The target is a DUF1259 domain-containing protein from Weizmannia acidilactici. Its binding site combines helix, strand and loop residues into a largely hydrophobic surface, and the binder is a nanobody.

Target sequence: MIVSHPFCVVQRLRNINATILGRRTRSTLSLPFALSFENNRNGRTLNLGETVILENEINPFLTALRKRGITVTAVHNHRLFDSPRLMYMHWENVGNPFEFAQNSISTAKEAGLF

Starting nanobody: QVQLVESGGGSVQAGGSLRLSCAASGNISSFFNIGWFRQGPGKEREGVASILSFFDQTYYTDSVKGRFTISQDNAKNTIYLQMNSLKPEDTAMYFCAGTTKLTRDPLNPKKYQYWGRGTQVTVSS

Predicted structure:
């Protein structure tokens, strides 16, 4: 359920062939695409997005999010010993949670994350 | 446009099982929600089960919980409805439907714009 009290989180893993310390990973800590929704006021929620992202995907995804007026708030790595290099991007807004979810999914597909 | 084609309907005795399939002619990932709906004799169309395809999140009407399972196979561009412990009241025309907009009400047929032609399920006592 995208809107649920006190908060809702939906997530899936990206299909990236990755290792950490030489070991294959499929963890929600390493390969997530996740959205959260909370603090509903009259149909407007605090909406947060997070995804693992490859270096060459960062600018296309960032540009497409910004064209939709969505705030990109962080781009960083989580780990030092991954292969390939795994980066993480965060985006957010306050607004209709279904619109944010639909835009996040559509933008991720347009940018080739899925 | 994307076309939805149901199959797997038929006649079965109460307590039996059927598996419905819904094949899409286009890219089924263009839908945010996909679901199964049914219309019994003299009744309004009602939601049975649906899936938020991207996150694999499922929803069921109360009367089918524990008996029916919706699932998807993205490689085959298909969704399924496994119907177990069938009852005479499950007799209906079953429709596959999809929508390109997310909805807070995923079992409401009015939120769906793309519909298959339906497949008949008849459960005899």
């Amino acid at each position: 359920m995208i809107v649920s009290h006190p908060f809702c989180v939906v997530q899936r893993l990206r299909n990236i062939n990755a290792t950490i310390l030489g070991r294959r990973t499929r963890s929600t800590l390493s390969l997530p695409f996740a959205l959260s929704f909370e603090n509903n006021r009259n149909g407007r929620t605090l909406n947060l997005g997070e995804t693992v992202i490859l270096e060459n995907e960062i600018n296309p995804f960032l540009t497409a999010l910004r064209k939709r007026g969505i705030t990109v708030t962080a781009v960083h790595n989580h780990r030092l010993f991954d292969s390939p290099r795994l980066m993480y991007m965060h985006w957010e807004n306050v607004g209709n949670p279904f619109e944010f979810a639909q835009n996040s999914i559509s933008t991720a597909k347009e940018a080739g994350l899925f | 446009q994307v076309q939805l084609v149901e199959s797997g309907g038929g006649s079965v005795q109460a307590g039996g099982s059927l598996r419905l399939s819904c094949a899409a002619s286009g890219n089924i990932s263009s839908f945010f929600n996909i679901g199964w709906f049914r219309q019994g004799p003299g009744k309004e169309r009602e939601g049975v089960a649906s899936i938020l395809s991207f996150f694999d999140q499922t929803y069921y009407t109360d009367s089918v919980k524990g008996r029916f399972t919706i699932s998807q196979d993205n490689a085959k561009n298909t969704i399924y409805l496994q119907m177990n412990s069938l009852k005479p009241e499950d007799t209906a025309m079953y429709f596959c439907a999809g929508t390109t907009k997310l909805t807070r009400d995923p079992l409401n047929p009015k939120k769906y714009q793309y519909w298959g032609r339906g497949t008949q399920v008849t459960v005899s006592s």

The target's F98, A101, Q102, I105 and K109 are helical; V10, Q11, R12, F33 and L35 lie in strands; M1, I2 and F114 lie in loops. All structures here are computed, and each change in binding is a structure prediction model's assessment of the interface, not a measurement.

Mutations are in the nanobody, numbered sequentially rather than by an antibody scheme. Each mutant is made from and compared with the baseline, the best design so far.

## Mutant 1

What happens with two conservative mutations, S29T in CDR1 and R104K in CDR3?

Result: Predicted affinity is about the same. Threonine keeps the backbone hydrogen bond to target K109, and lysine lies against target F98 as arginine does. The starting design remains the baseline.

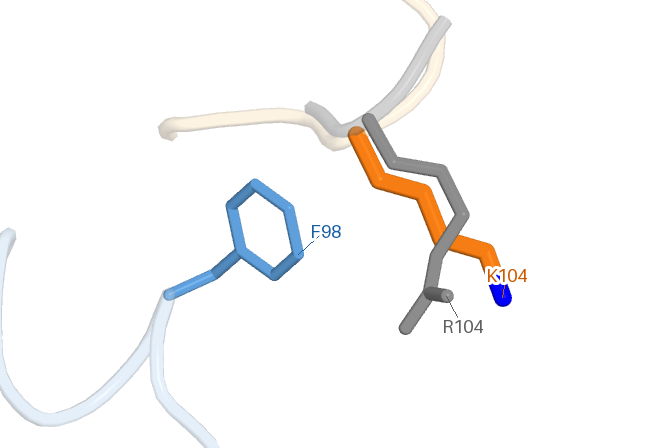
R104K beside target F98, with the old side chain gray, the new one orange and the target blue. Each close-up shows one of several predicted models, with close polar atoms joined by dashes; the discussion ignores those that don't recur across predictions.

## Mutant 2

How does the nanobody take F32I in CDR1 with L102R in CDR3?

Result: Predicted affinity decreases sharply. In the baseline, binder F32 contacts target Q102 and I105, while binder L102 meets target I2, F98, A101 and Q102. The mutant cannot be placed reliably; losing a ring or bringing charge into a mostly nonpolar patch could be responsible.

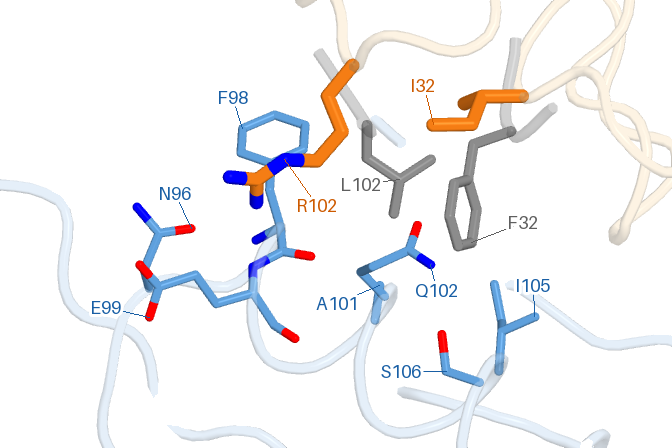
L102R and F32I with target F98, A101, Q102 and I105.

## Mutant 3

What about F55M in CDR2 together with R104W?

Result: There is a large decrease in predicted affinity. Binder F55 ordinarily spans target V10, Q11, R12, F33, L35 and I105, and binder R104 rests on target F98. Flexible methionine may replace the ring poorly, but without a dependable pose, tryptophan's bulk is also suspect.

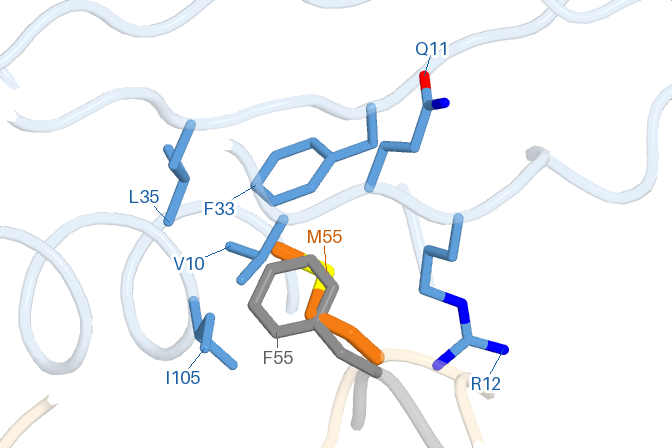
F55M among target V10, Q11, R12, F33, L35 and I105.

## Mutant 4

Suppose both mutations fall in CDR3: what do L102I and R104D do?

Result: Predicted affinity increases, and this becomes the baseline. Isoleucine gives up target I2 but retains F98, A101 and Q102, including the backbone hydrogen bond to Q102. Aspartate still touches target F98, and binder K101 newly reaches target Q102. The loop may sit better against the helix, though neither mutation can be credited alone.

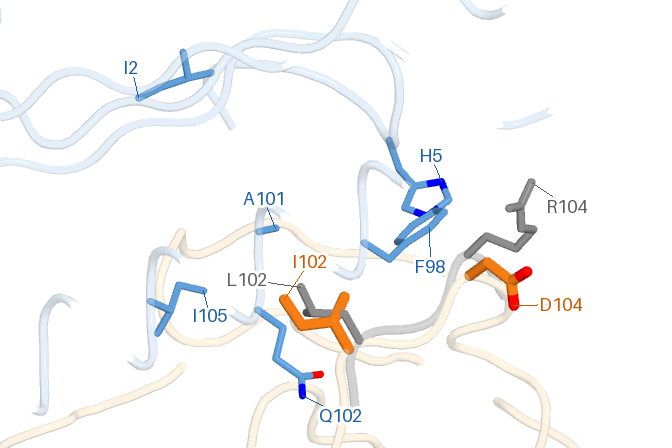
L102I and R104D with target I2, F98, A101 and Q102.

## Mutant 5

What follows from two smaller side chains in CDR2, F55L and Q57N?

Result: Predicted affinity decreases greatly. Both original residues contact target V10 in the baseline, with the ring also reaching target F33, L35 and I105. The mutant's placement is uncertain, but smaller residues plausibly leave the strands poorly covered.

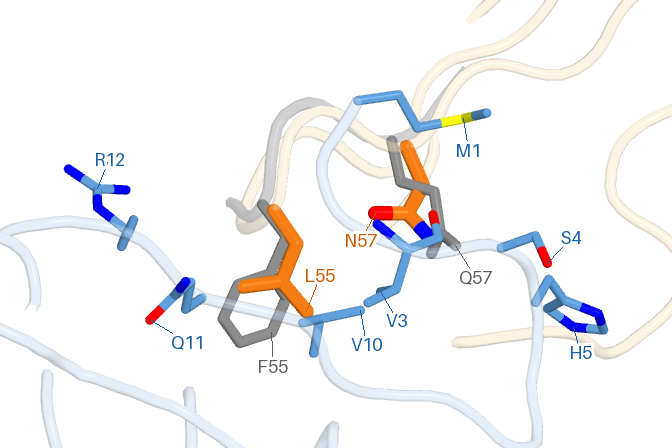
F55L and Q57N laid onto the baseline's pose, near target V10, Q11 and R12.

## Mutant 6

And if Q57I is paired with F31L in CDR1?

Result: The pair increases predicted affinity, and both mutations join the baseline. Position 31 makes no consistent target contact before or after. Isoleucine replaces glutamine against target V10, and that nonpolar match is a plausible explanation, although an indirect contribution from F31L remains possible.

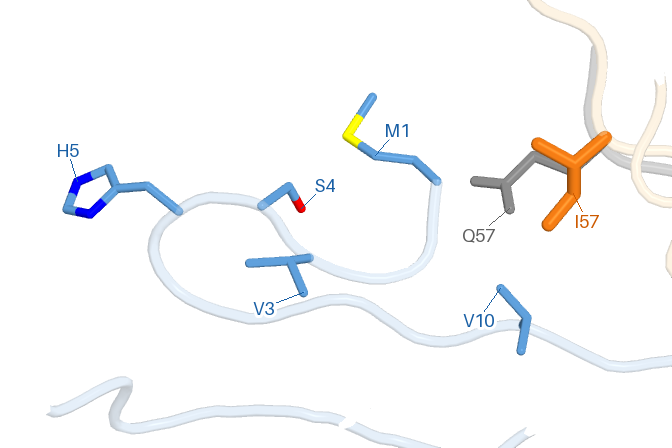
Q57I with target M1, V3 and V10.

## Mutant 7

What do N33Y in CDR1 and T100D in CDR3 bring?

Result: Predicted affinity hardly moves, so the baseline stands. Neither residue at binder position 33 engages the target steadily, and aspartate, like threonine, only grazes target Q102. Binder K101 loses its contact with Q102 at no evident cost.

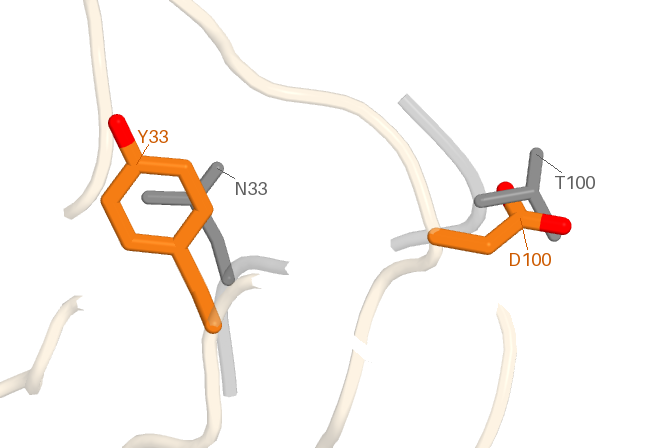
T100D and N33Y, with no target residue near enough to draw.

## Mutant 8

How do two more hydrophobic residues fare, S29M in CDR1 and T103I in CDR3?

Result: Predicted affinity decreases. Where serine now only brushes target K109, methionine lies against it and makes a backbone hydrogen bond. Position 103 stays at the fringe of target F98, and binder T100 gains a backbone hydrogen bond to target Q102. These added contacts do not explain the decrease.

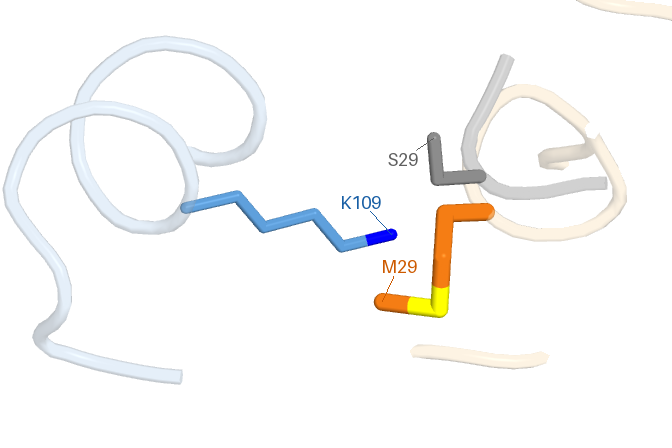
S29M beside target K109.

## Mutant 9

What if I57D adds a negative charge to CDR2 while D104S removes one from CDR3?

Result: A steep decrease in predicted affinity follows. Position 57 loses its hold on target V10, probably because a carboxylate makes a poor partner for valine. Serine maintains the contact with target F98. At target Q102, binder K101 drops away and T100 adds a backbone hydrogen bond.

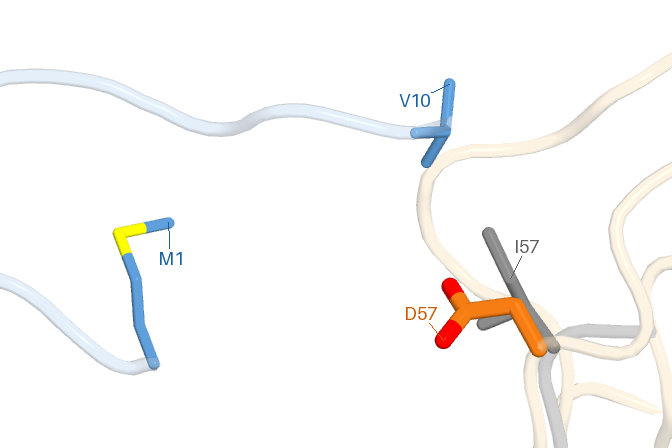
I57D with target M1 and V10.

## Mutant 10

Where do L52N in CDR2 and T100Y in CDR3 lead?

Result: Predicted affinity decreases substantially. Asparagine loses leucine's contact with target I2, while position 100 goes from skimming target Q102 to a backbone hydrogen bond with it. The lost hydrophobic contact may outweigh that bond.

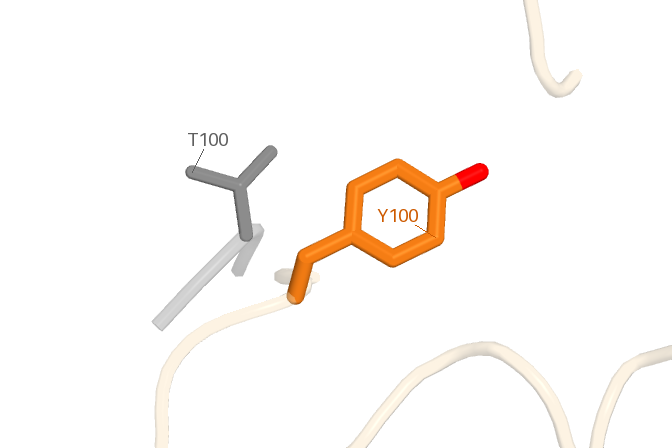
T100Y, with no target residue within drawing distance.

## Mutant 11

What about a ring at position 52, L52F, combined with the polar I102N?

Result: This mutant decreases predicted affinity. Position 52 trades target I2 for I105. Asparagine keeps the backbone bond to target Q102 and both touches target F98 and hydrogen-bonds to its backbone, but no longer nestles against A101 and Q102. Binder T100 gains a backbone bond to Q102 as K101 loses contact. The new bonds may not compensate for the lost packing.

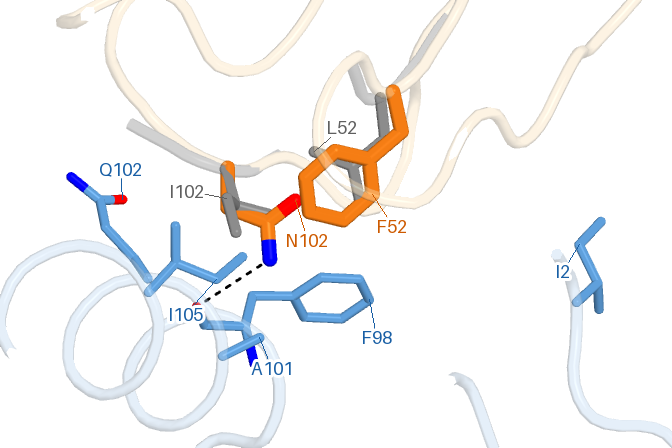
I102N and L52F with target I2, F98, A101, Q102 and I105.

## Mutant 12

How does the interface respond to D56G in CDR2 and D104E?

Result: Predicted affinity is essentially unchanged, and neither mutation is kept. Position 56 has no stable target contact either way. Glutamate meets target F98 as aspartate does, suggesting that exact length matters little there.

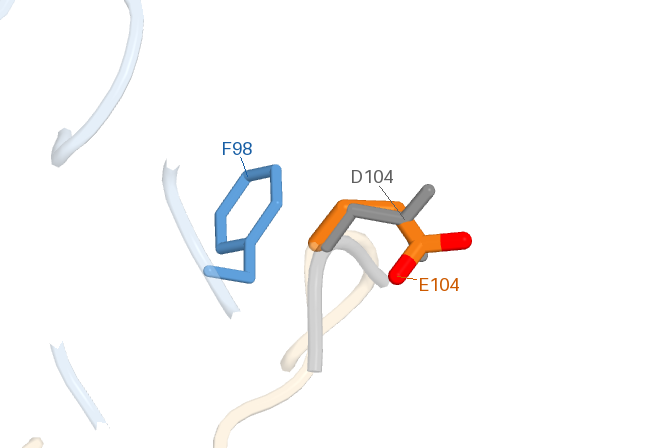
D104E beside target F98.

## Mutant 13

What happens when F55L comes with I57T?

Result: Predicted affinity decreases by a wide margin. Leucine holds target V10 and I105 but loses Q11, F33 and L35, suggesting that hydrophobicity without the ring's breadth is insufficient. Threonine may also contribute, since it only skims target M1 and V10, whereas isoleucine sits against V10. Binder K101 also loses target Q102.

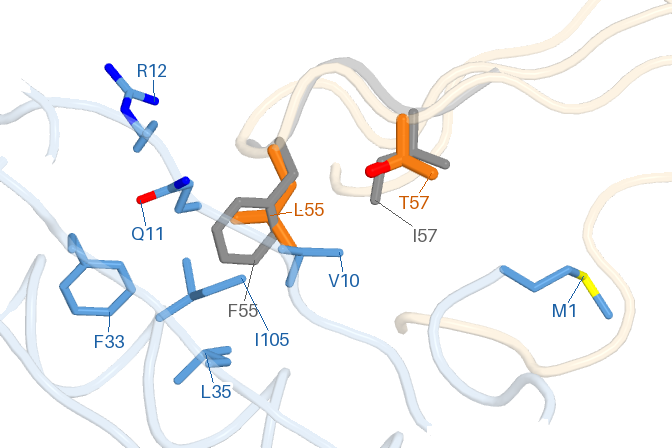
F55L and I57T with target V10, Q11, F33, L35 and I105.

## Mutant 14

What comes of two small hydroxyl residues, S29T and D104S?

Result: Predicted affinity holds about level, leaving the baseline in place. Position 29 remains marginal at target K109, and serine preserves the contact with target F98. Because D104S is tolerated here, I57D is the likelier cause of the decrease in mutant 9.

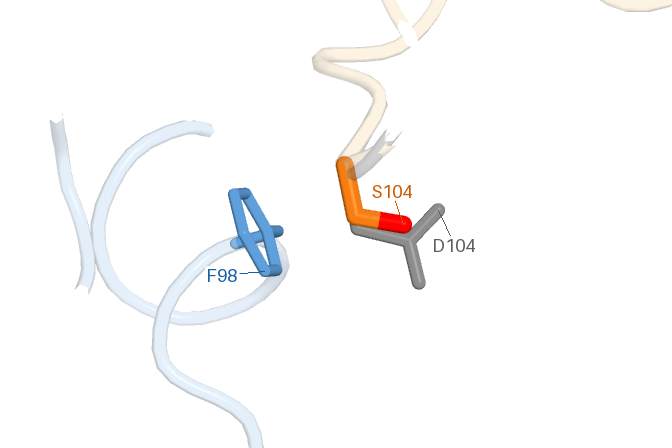
D104S beside target F98.

## Mutant 15

How about L52I, which shifts a branch point, with the aromatic D104F?

Result: The decrease in predicted affinity is large. Position 52 loses target I2, while phenylalanine reaches beyond target F98 to I2 and V3. Target Q102 loses both its contact with binder K101 and its backbone hydrogen bond with binder I102. The ring may displace CDR3, though L52I could matter as much.

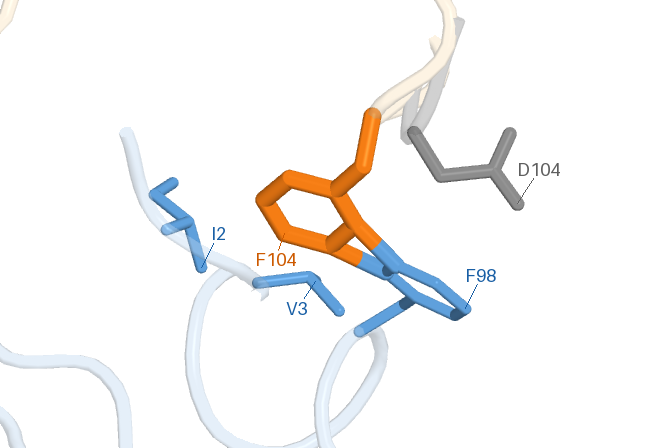
D104F with target I2, V3 and F98, the old binder laid onto the new pose.

## Mutant 16

What if two phenylalanines change, through F32K in CDR1 and F54Y in CDR2?

Result: Predicted affinity decreases steeply. In the baseline, binder F32 covers target Q102 and I105. Binder F54 sits among target R12, F33, I105, K109 and F114, with a backbone hydrogen bond to R12. No trustworthy pose emerges for the mutant; either the charge or the added hydroxyl might disrupt this packing.

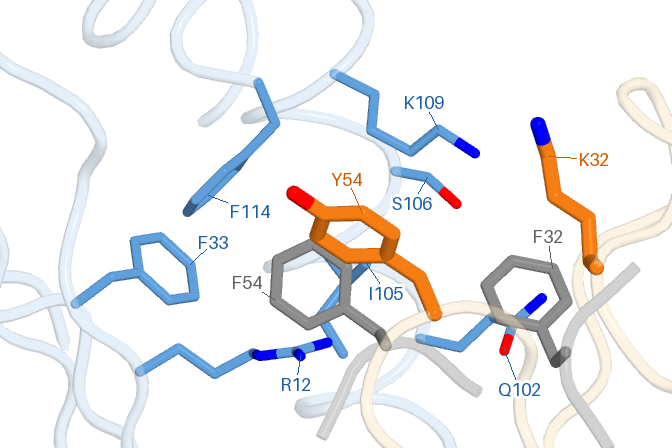
F54Y and F32K with target R12, F33, Q102, I105, K109 and F114.

## Mutant 17

What is the effect of I57V with D104H?

Result: There is no appreciable change in predicted affinity, and the baseline stays. Valine contacts target M1 instead of V10, exchanging one nonpolar partner for another, while histidine keeps target F98.

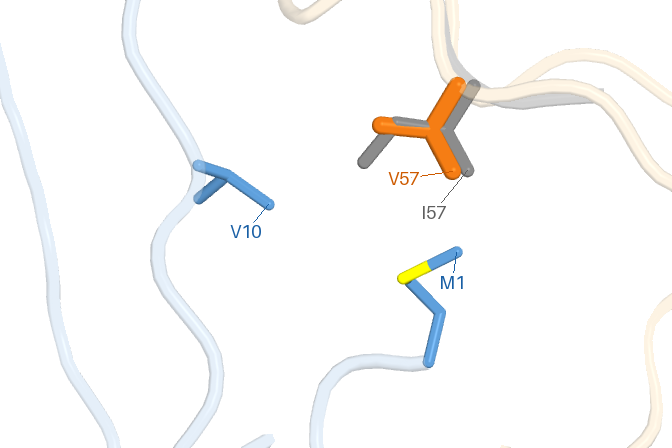
I57V with target M1 and V10.

## Mutant 18

And I57L alongside T103F?

Result: Predicted affinity stays similar, so neither is carried forward. Leucine meets target V10 as isoleucine does, and even a ring at position 103 only brushes target F98.

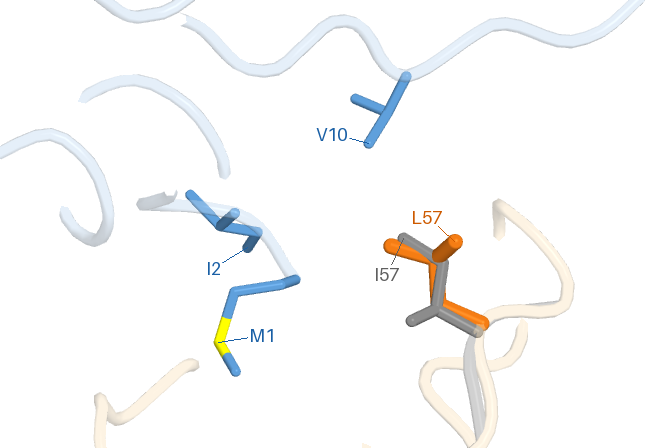
I57L with target M1, I2 and V10.

## Mutant 19

What do F55H and Y59P do in CDR2?

Result: They decrease predicted affinity sharply. In the baseline, binder F55 covers target V10, Q11, F33, L35 and I105, whereas binder Y59 scarcely reaches target M1. The mutant has no reliable placement. Histidine may be too polar for that patch, or proline may distort the backbone.

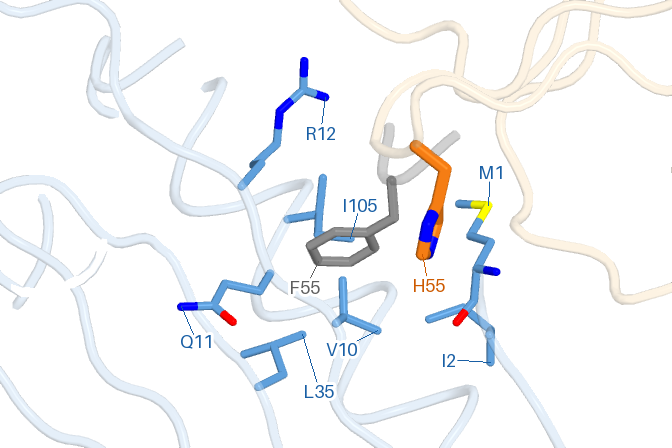
F55H with target V10, Q11, R12, L35 and I105.

## What this target wants

The best design overall is mutant 6, carrying F31L, Q57I, L102I and R104D. Its predicted affinity is far above the starting design's, and its interface is modelled with confidence.

Final nanobody: QVQLVESGGGSVQAGGSLRLSCAASGNISSLFNIGWFRQGPGKEREGVASILSFFDITYYTDSVKGRFTISQDNAKNTIYLQMNSLKPEDTAMYFCAGTTKITDDPLNPKKYQYWGRGTQVTVSS

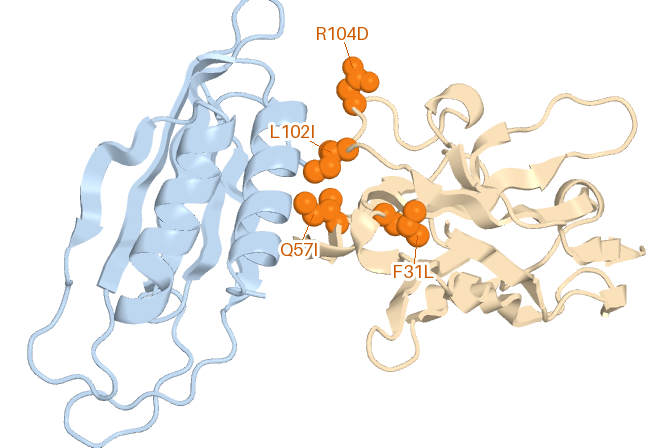
The final complex, with the target pale blue, the binder pale orange and the mutated side chains as orange spheres.

The predictions favor phenylalanines at binder positions 32, 54 and 55, gathered around target I105. Every mutant replacing one fares much worse, although each carries a second mutation. They also favor leucine at 52 against target I2, an aliphatic residue (isoleucine, leucine or valine) at 57 near target V10 and M1, and isoleucine at 102 against the helix, with its backbone hydrogen bond to target Q102.

Binder position 104 is more permissive: aspartate, glutamate, serine and histidine all serve beside target F98. The predictions argue for avoiding phenylalanine or tryptophan there, and polar or charged replacements at 52, 57 and 102. Overall, they favor preserving a close hydrophobic fit over adding hydrogen bonds at its edges.